The starting design is a 126-residue nanobody directed at the copper chaperone CopZ from Carnobacteriaceae, whose sequence here may be a single domain of the protein. All structures and effects on binding described below come from prediction, and none from laboratory measurement.

Target sequence: MKKEMKIAGMKCEGCANTVSKKFEAVSGVERAVIDLENQQAIVESEKDIPTSAFKEALADTPYEVVG

Starting nanobody: DVQLVESGGGLVQAGGSLRVSCAASGRTSRINAMGWFRQAPGKEREFVAAIHILFGNTYYADSVKGRFTISRDSAKNTVYLQMNSLKPEDTAVYYCAASESKVLTGPSGEGFYDYWGQGTQVTVSS

Folding the sequences together gives this model.
């Protein structure tokens, strides 16, 4: 299953790497890839994972799931 | 391990078309992007085209925009480079490259790619 999300606040490759790592720590996520230029993430998983889980994964970061 | 094998190179007249292919094998589930570079004799290797496997974005060097098209067969882990309106200056060894990077940034740079094929010769005669 793939979920596409818009992420606010990513300004550099280090920011994007942090988001990828935070998303990959969510239970059931197989990989998380980031398109920095377009402020997007795609998450692959075996099960449908609610957006709230990804919002929580970023709770202590300056980055935010906005779409 | 990922292995990349290019095919489809050859001799073609100027104005003609050619399609080269790159088949990926091995641990291909880790590949997020694939691309093409080329190197003419006595020149540095240069970016030609790339495609991101999950996002689907495509990228082209200015010198090939409108003439070359990169595409992917999702079922086969294979990318193609369709080269139309070929010119003698397109003569080069064409290399396939693949990336495991989780962050899409700078796909025109050689440093973005983790795996490289051995190349296929494309020769465009006048």
């Amino acid at each position: 299953m793939k979920k596409e999300m818009k992420i606010a606040g990513m300004k550099c490759e280090g920011c994007a790497n942090t988001v990828s790592k935070k998303f990959e720590a969510v239970s059931g996520v197989e990989r998380a890839v980031i398109d920095l230029e377009n402020q997007q993430a795609i998450v692959e998983s075996e099960k449908d994972i609610p957006t709230s889980a990804f919002k929580e994964a970023l709770a202590d970061t300056p980055y935010e799931v906005v779409g | 391990d990922v292995q990349l094998v290019e095919s489809g190179g050859g001799l073609v007249q100027a104005g003609g078309s050619l399609r080269v292919s790159c088949a990926a094998s091995g641990r291909t589930s880790r590949i997020n992007a694939m691309g093409w570079f080329r190197q003419a004799p006595g020149k540095e290797r240069e970016f030609v085209a790339a495609i991101h496997i999950l996002f689907g974005n495509t990228y082209y060097a200015d010198s090939v925009k409108g003439r070359f098209t990169i595409s992917r067969d999702s079922a086969k882990n294979t990318v193609y480079l369709q080269m139309n309106s070929l010119k003698p200056e397109d003569t080069a060894v064409y290399y396939c490259a693949a990336s495991e990077s989780k962050v899409l940034t700078g796909p025109s740079g050689e440093g973005f790619y983790d795996y490289w094929g051995q190349g296929t010769q494309v020769t465009v005669s006048s």

Residues are numbered sequentially along each chain, without an antibody numbering scheme. All three binding loops reach the target. In CDR1, the Ser29 backbone and Asn32 hydrogen-bond to the target's Arg31. In CDR2, Leu54 and Phe55 lie across the target's strands around Val33 and Ile42, while Asn57 hydrogen-bonds to its Asp35. In CDR3, Lys102 forms a salt bridge with the target's Glu24, and the backbones of Lys102 and Leu104 pair with that of its Ile34. The nanobody's Val103 and Thr105 rest against a target helix at Glu13, Ala16 and Asn17.

## Round 1: Ser108Pro

With Ser108Pro, the modelled complex seems about as tightly bound. Neither serine nor proline makes steady contact with the target from this CDR3 position. The nanobody's Leu104 gains a backbone hydrogen bond to the target's Leu36, but without a clear benefit, and the starting sequence remains the working design.

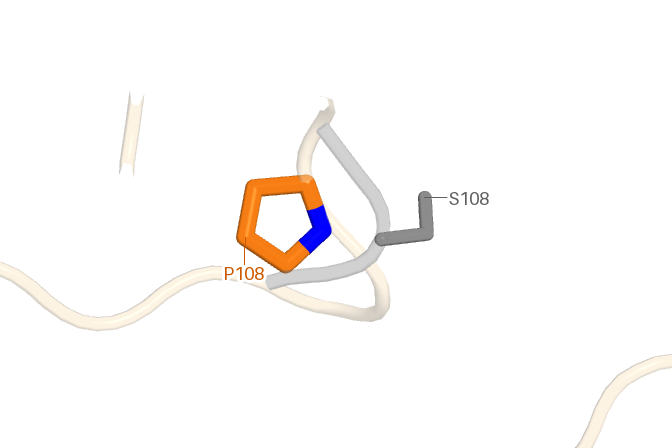
Close-up of Ser108Pro, with the old side chain gray and the new one orange; target residues, blue in these views, are too distant to be drawn here. Each close-up shows one of several predicted models, with close polar atoms joined by dashes; a bond that most other predictions lack is treated as absent in the text.

## Round 2: Ser29Gln, Lys102Tyr and Val103Ile

The predicted effect of Ser29Gln, Lys102Tyr and Val103Ile together is to weaken binding greatly. The nanobody no longer has a reliable placement on the target. Tyrosine cannot replace the lysine's salt bridge to the target's Glu24, and isoleucine adds bulk beside its helix, but no single substitution can be blamed. All are discarded.

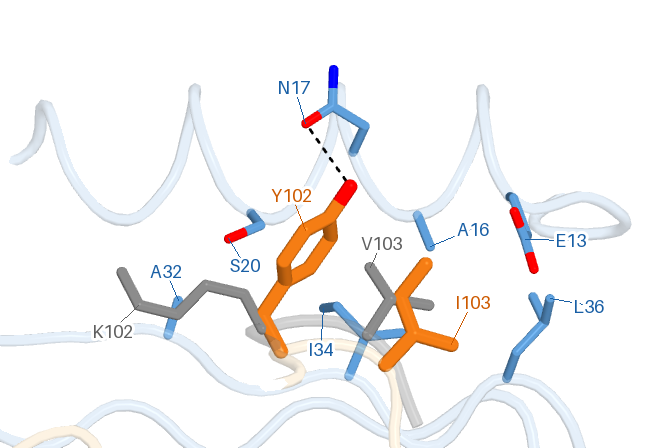
Lys102Tyr and Val103Ile, shown with target residues including Ala16, Asn17, Ser20 and Ile34.

## Round 3: Val103His

The Val103His variant is predicted to bind the target far worse. Valine sits against the target's Ala16 and Asn17, whereas with histidine the model finds no dependable binding arrangement. A larger, polar ring probably fits poorly in a space that suits a compact hydrophobic group. Valine stays.

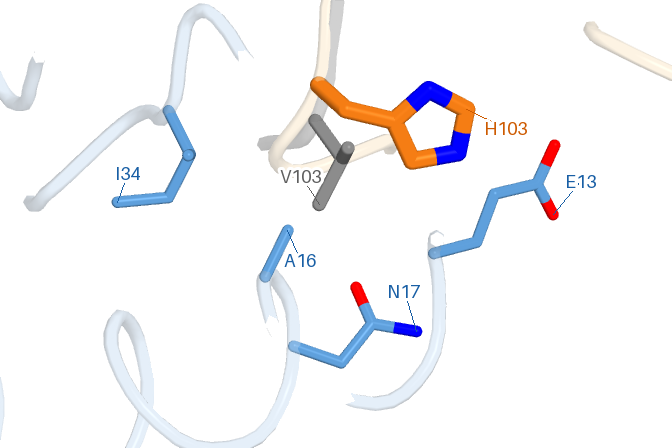
Val103His beside the target's Glu13, Ala16, Asn17 and Ile34.

## Round 4: Ser29Glu

Predicted binding after Ser29Glu is about the same. This CDR1 residue hydrogen-bonds to the target's Arg31 through its backbone, which glutamate does just as serine did. The new negative charge forms no salt bridge with that arginine. The nanobody's Val103 picks up contact with the target's Glu13, but the substitution is not carried forward.

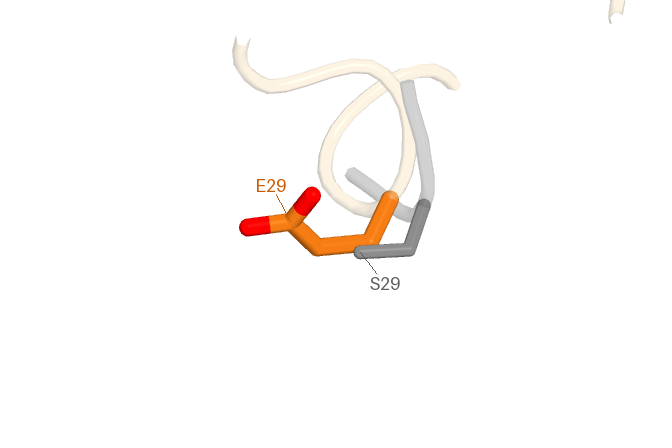
Ser29Glu, with no target residue near enough to be drawn.

## Round 5: Lys102Gln, Val103Thr and Leu104Phe

Under Lys102Gln, Val103Thr and Leu104Phe, computed binding to the target is much worse. No trustworthy pose emerges. The set removes the charge facing the target's Glu24, puts a hydroxyl beside its Ala16 and enlarges the side chain next to its Asp35. Any of these could unsettle the CDR3 segment that pairs with the target's strand, and the set is dropped.

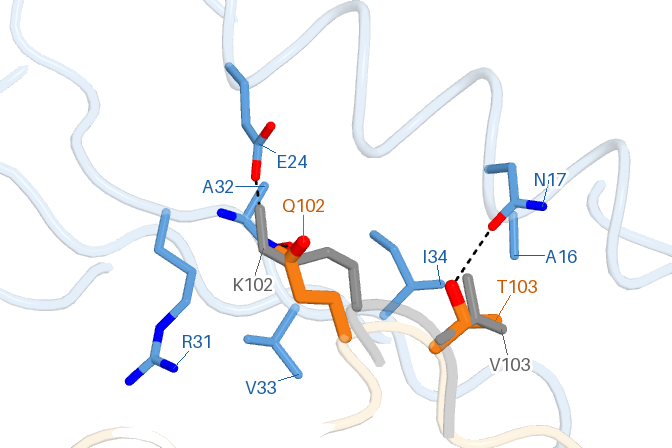
Lys102Gln and Val103Thr among target residues including Ala16, Asn17, Glu24 and Ile34.

## Round 6: Lys102Met

With Lys102Met alone, the predicted complex seems far more loosely bound. The model again cannot place the nanobody with confidence. Methionine resembles lysine in its long, flexible chain and could in principle make the same backbone bond to the target's Ile34, but it has no charge to offer Glu24. This suggests that the salt bridge anchors the loop, a reading consistent with the tyrosine and glutamine variants. Lysine is retained.

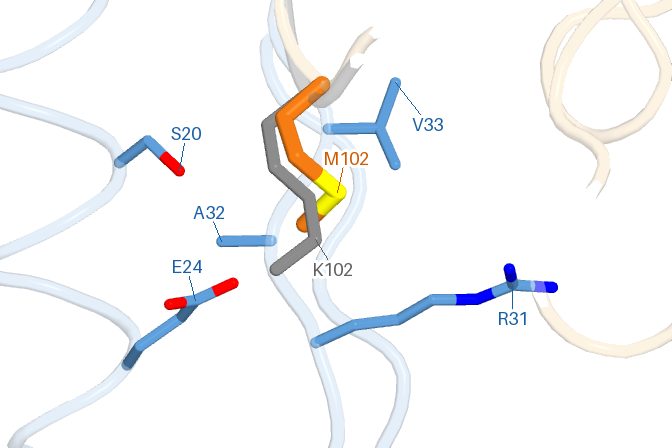
Lys102Met with the target's Ser20, Glu24, Arg31, Ala32 and Val33.

## Round 7: His52Leu

What His52Leu does to predicted binding is strengthen it. Histidine at this CDR2 position only grazes the target's Val33, and leucine only grazes its Asp35, so direct contacts do not explain the gain. Leucine may fit better among the neighbouring loop residues. The variant becomes the working design.

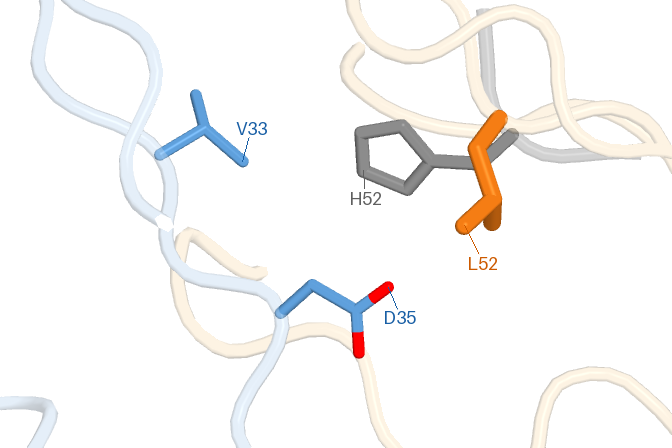
His52Leu near the target's Val33 and Asp35.

## Round 8: Phe55Trp

The Phe55Trp variant binds the target far worse in the prediction. Phenylalanine covers the target's Val33, Ile34, Asp35, Gln40, Ala41 and Ile42. Tryptophan touches the same residues and adds a hydrogen bond to the target's Glu4, so the contacts give no reason for the loss. The larger ring may strain the fit of CDR2 against the sheet, and phenylalanine is kept.

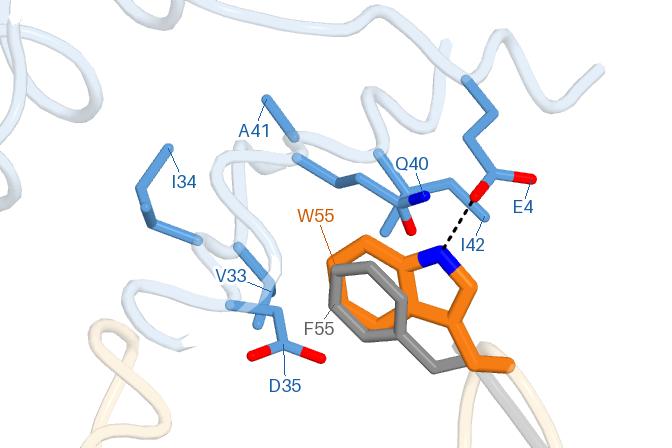
Phe55Trp over the target's Val33, Asp35, Gln40 and Ile42, with Glu4 nearby.

## Round 9: Asn57Arg

Binding after Asn57Arg is predicted to be stronger. In the working design, Asn57 now only brushes the target's Asp35 and Asn38. Arginine forms a salt bridge with Asp35, lies against Asn38 and hydrogen-bonds to the target's Gln40. Its reach and its positive guanidinium group appear well matched to this cluster of acid and amides. Arg57 joins Leu52 in the working design.

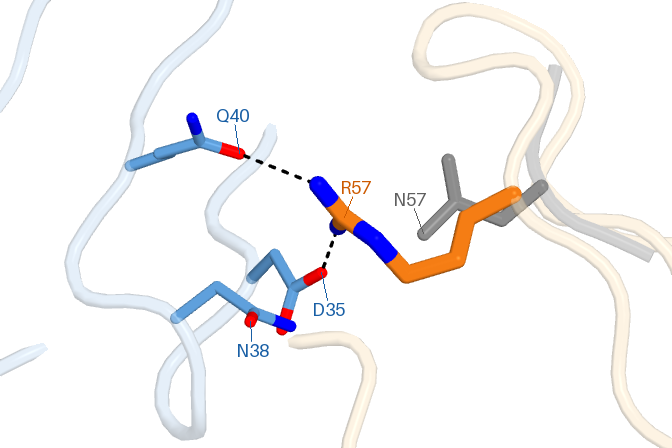
Asn57Arg facing the target's Asp35, Asn38 and Gln40.

## Round 10: Arg57His

Under Arg57His, modelled binding to the target is worse. Histidine manages a hydrogen bond to the target's Asp35, but the salt bridge and the contacts with Asn38 and Gln40 disappear. The nanobody's Leu54 also loses a backbone hydrogen bond to the target's Lys2. Like asparagine, histidine is shorter than arginine and largely uncharged, which supports the idea that length and charge matter here. Arginine remains.

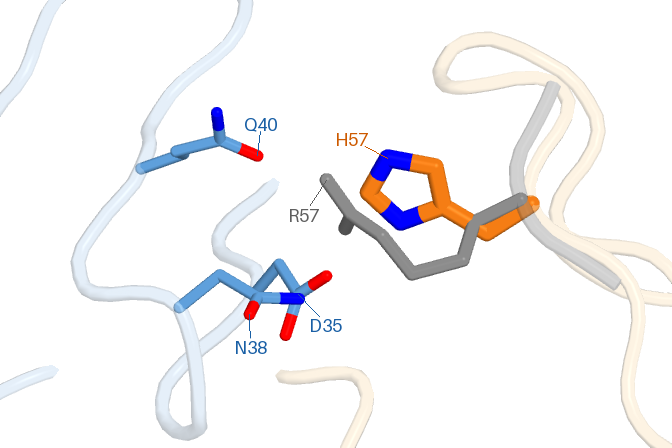
Arg57His with the target's Asp35, Asn38 and Gln40.

## Round 11: Leu54Arg

With Leu54Arg, the computed complex seems more loosely bound. Arginine keeps leucine's contacts with the target's Lys2, Arg31, Val33 and Ile42, and adds a salt bridge to Glu44. It also brings a positive charge close to the target's Arg31, which loses its hydrogen bonds to the nanobody's Ile31 backbone and Asn32. Repulsion and the disturbance to CDR1 probably outweigh the new ion pair, so leucine stays.

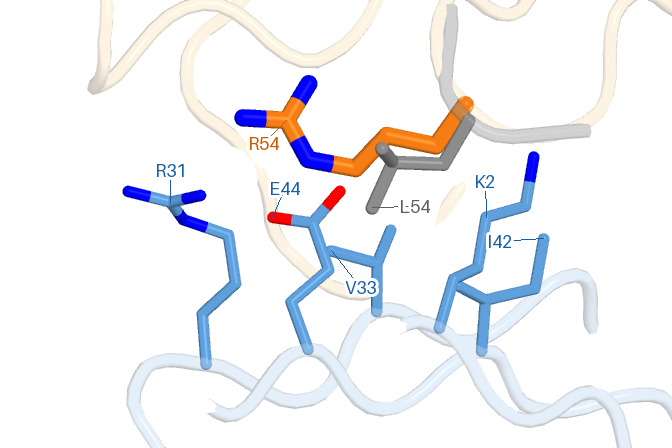
Leu54Arg among the target's Lys2, Arg31, Val33, Ile42 and Glu44.

## Round 12: Leu52Val

The expected effect of Leu52Val is to weaken binding sharply. Valine gives up leucine's light touch on the target's Asp35. Nearby, the nanobody's Phe55 loses contact with the target's Ile34, and Arg57 with the target's Asn38, although Thr105 in CDR3 gains contact with the target's Leu36. Leucine may therefore support its CDR2 neighbours in a way that neither the shorter valine nor the flat, polar histidine matches. The working design keeps Leu52.

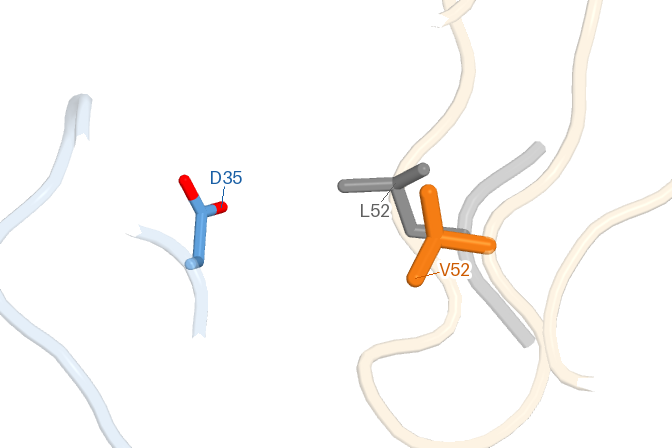
Leu52Val beside the target's Asp35.

## Round 13: Gly56Glu, Ser101Leu and Thr105Ser

The variant carrying Gly56Glu, Ser101Leu and Thr105Ser is predicted to bind the target better. Positions 56 and 101 make no steady target contact before or after. Ser105 keeps threonine's contact with the target's Glu13 and also meets its Leu36. The nanobody's Val103 now touches the target's Ile34, and Leu104 adds a backbone hydrogen bond to Leu36.

CDR3 seems to settle more closely, though the same backbone bond brought no clear gain in round 1. No variant separates the three substitutions, so they share the credit and enter the working design together.

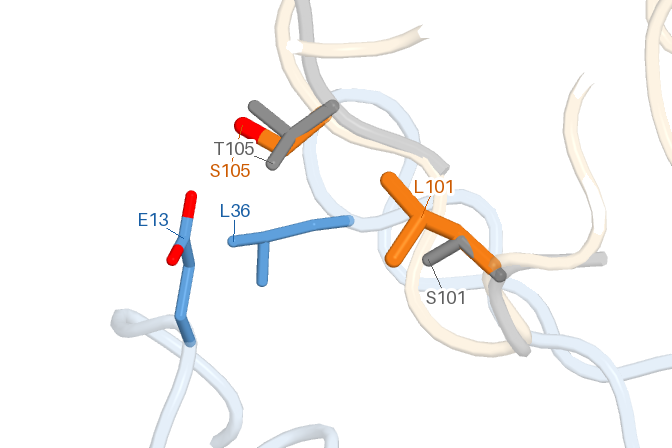
Thr105Ser and Ser101Leu, shown with the target's Glu13 and Leu36.

## Round 14: Ser99Asp

Binding after Ser99Asp is computed to be much weaker. Neither residue makes steady contact with the target, and the nanobody's Glu56 even gains a salt bridge to the target's Lys2, so the interface offers no explanation. Position 99 lies at the base of CDR3, where a new charge could disturb the shape of the loop. Serine is kept.

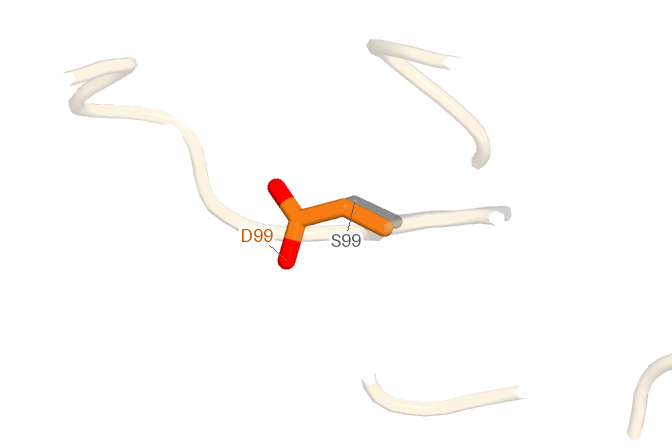
Ser99Asp, with no target residue within drawing distance.

## Round 15: Ser99Asp, Gly106Arg and Asp114Asn

Under Ser99Asp, Gly106Arg and Asp114Asn, predicted binding is far worse. None of these CDR3 positions holds a steady target contact in either version. The nanobody's Glu56 again pairs with the target's Lys2, and Ser105 hydrogen-bonds to its Glu13, while Leu104 loses the backbone bond to its Leu36. Ser99Asp alone causes a large predicted loss, so little can be said of the other two except that they do not rescue it. The working design is unchanged.

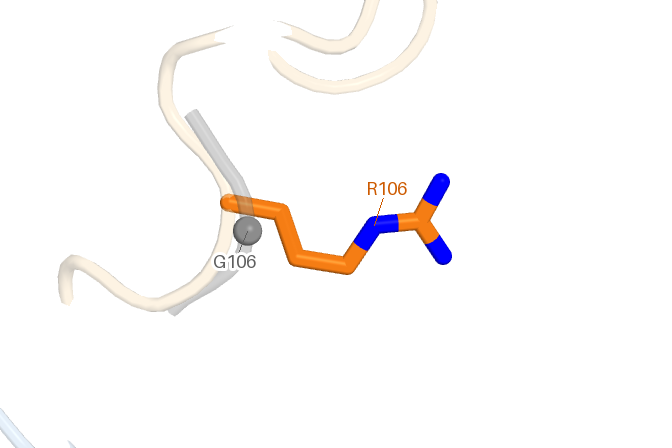
Gly106Arg, with no target residue close enough to appear.

## Round 16: Asn32Gly, Phe55Ser and Arg57Ser

With Asn32Gly, Phe55Ser and Arg57Ser, the modelled complex seems much more loosely bound. No convincing placement remains. The substitutions remove the amide that bonds to the target's Arg31, the ring that covers its sheet and the charge that pairs with its Asp35. Small side chains presumably cannot replace so much of the interface, although their separate costs are unknown. The set is not adopted.

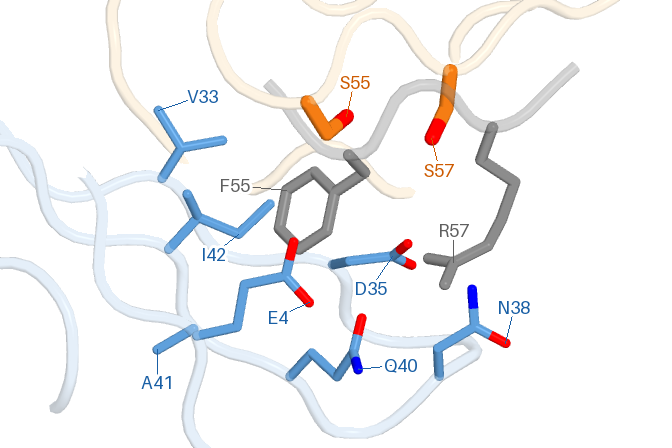
Phe55Ser and Arg57Ser opposite target residues including Val33, Asp35, Asn38, Gln40 and Ile42.

## The final design and what the target favors

The best design overall is the one from round 13, carrying His52Leu, Gly56Glu, Asn57Arg, Ser101Leu and Thr105Ser. It is predicted to bind far better than the starting nanobody, and its interface is modelled with confidence.

Final nanobody: DVQLVESGGGLVQAGGSLRVSCAASGRTSRINAMGWFRQAPGKEREFVAAILILFERTYYADSVKGRFTISRDSAKNTVYLQMNSLKPEDTAVYYCAASELKVLSGPSGEGFYDYWGQGTQVTVSS

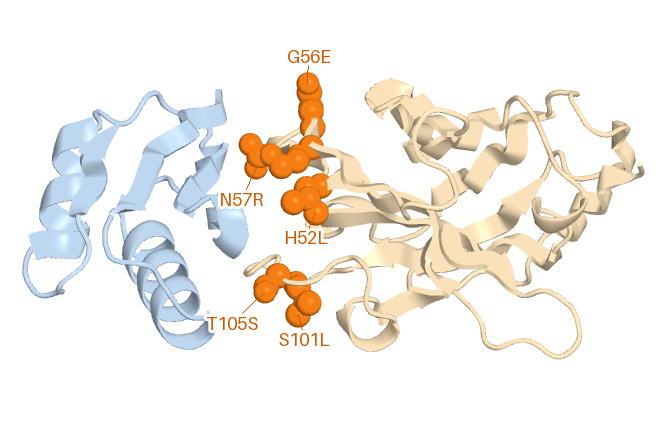
The whole final complex, with the target pale blue, the nanobody pale orange and the side chains that differ from the start as orange spheres.

The predictions favor a binder that covers the target's sheet with well-fitted hydrophobic side chains and meets the flanking acids with positive charges. In CDR2, that means Leu54 and Phe55 over the target's Val33 and Ile42, Leu52 in apparent support, and the long, charged Arg57 reaching the target's Asp35, Asn38 and Gln40. In CDR1, Asn32 and the backbone at position 29 hold the target's Arg31, with serine or glutamate serving about equally at 29.

In CDR3, the predictions favor Lys102 opposite the target's Glu24, a compact Val103 against its helix, and backbone pairing from positions 102 and 104 to its Ile34, extended by 104 to Leu36. Ser105, which meets the target's Glu13 and Leu36, is supported only in combination with the nanobody's Glu56 and Leu101.

The predictions disfavor removing the charge at nanobody position 102 or 57, enlarging 55 to tryptophan or 103 to histidine, shortening 52 to valine, and placing aspartate at 99. They also disfavor arginine at 54, where a new salt bridge comes with a positive charge beside the target's Arg31.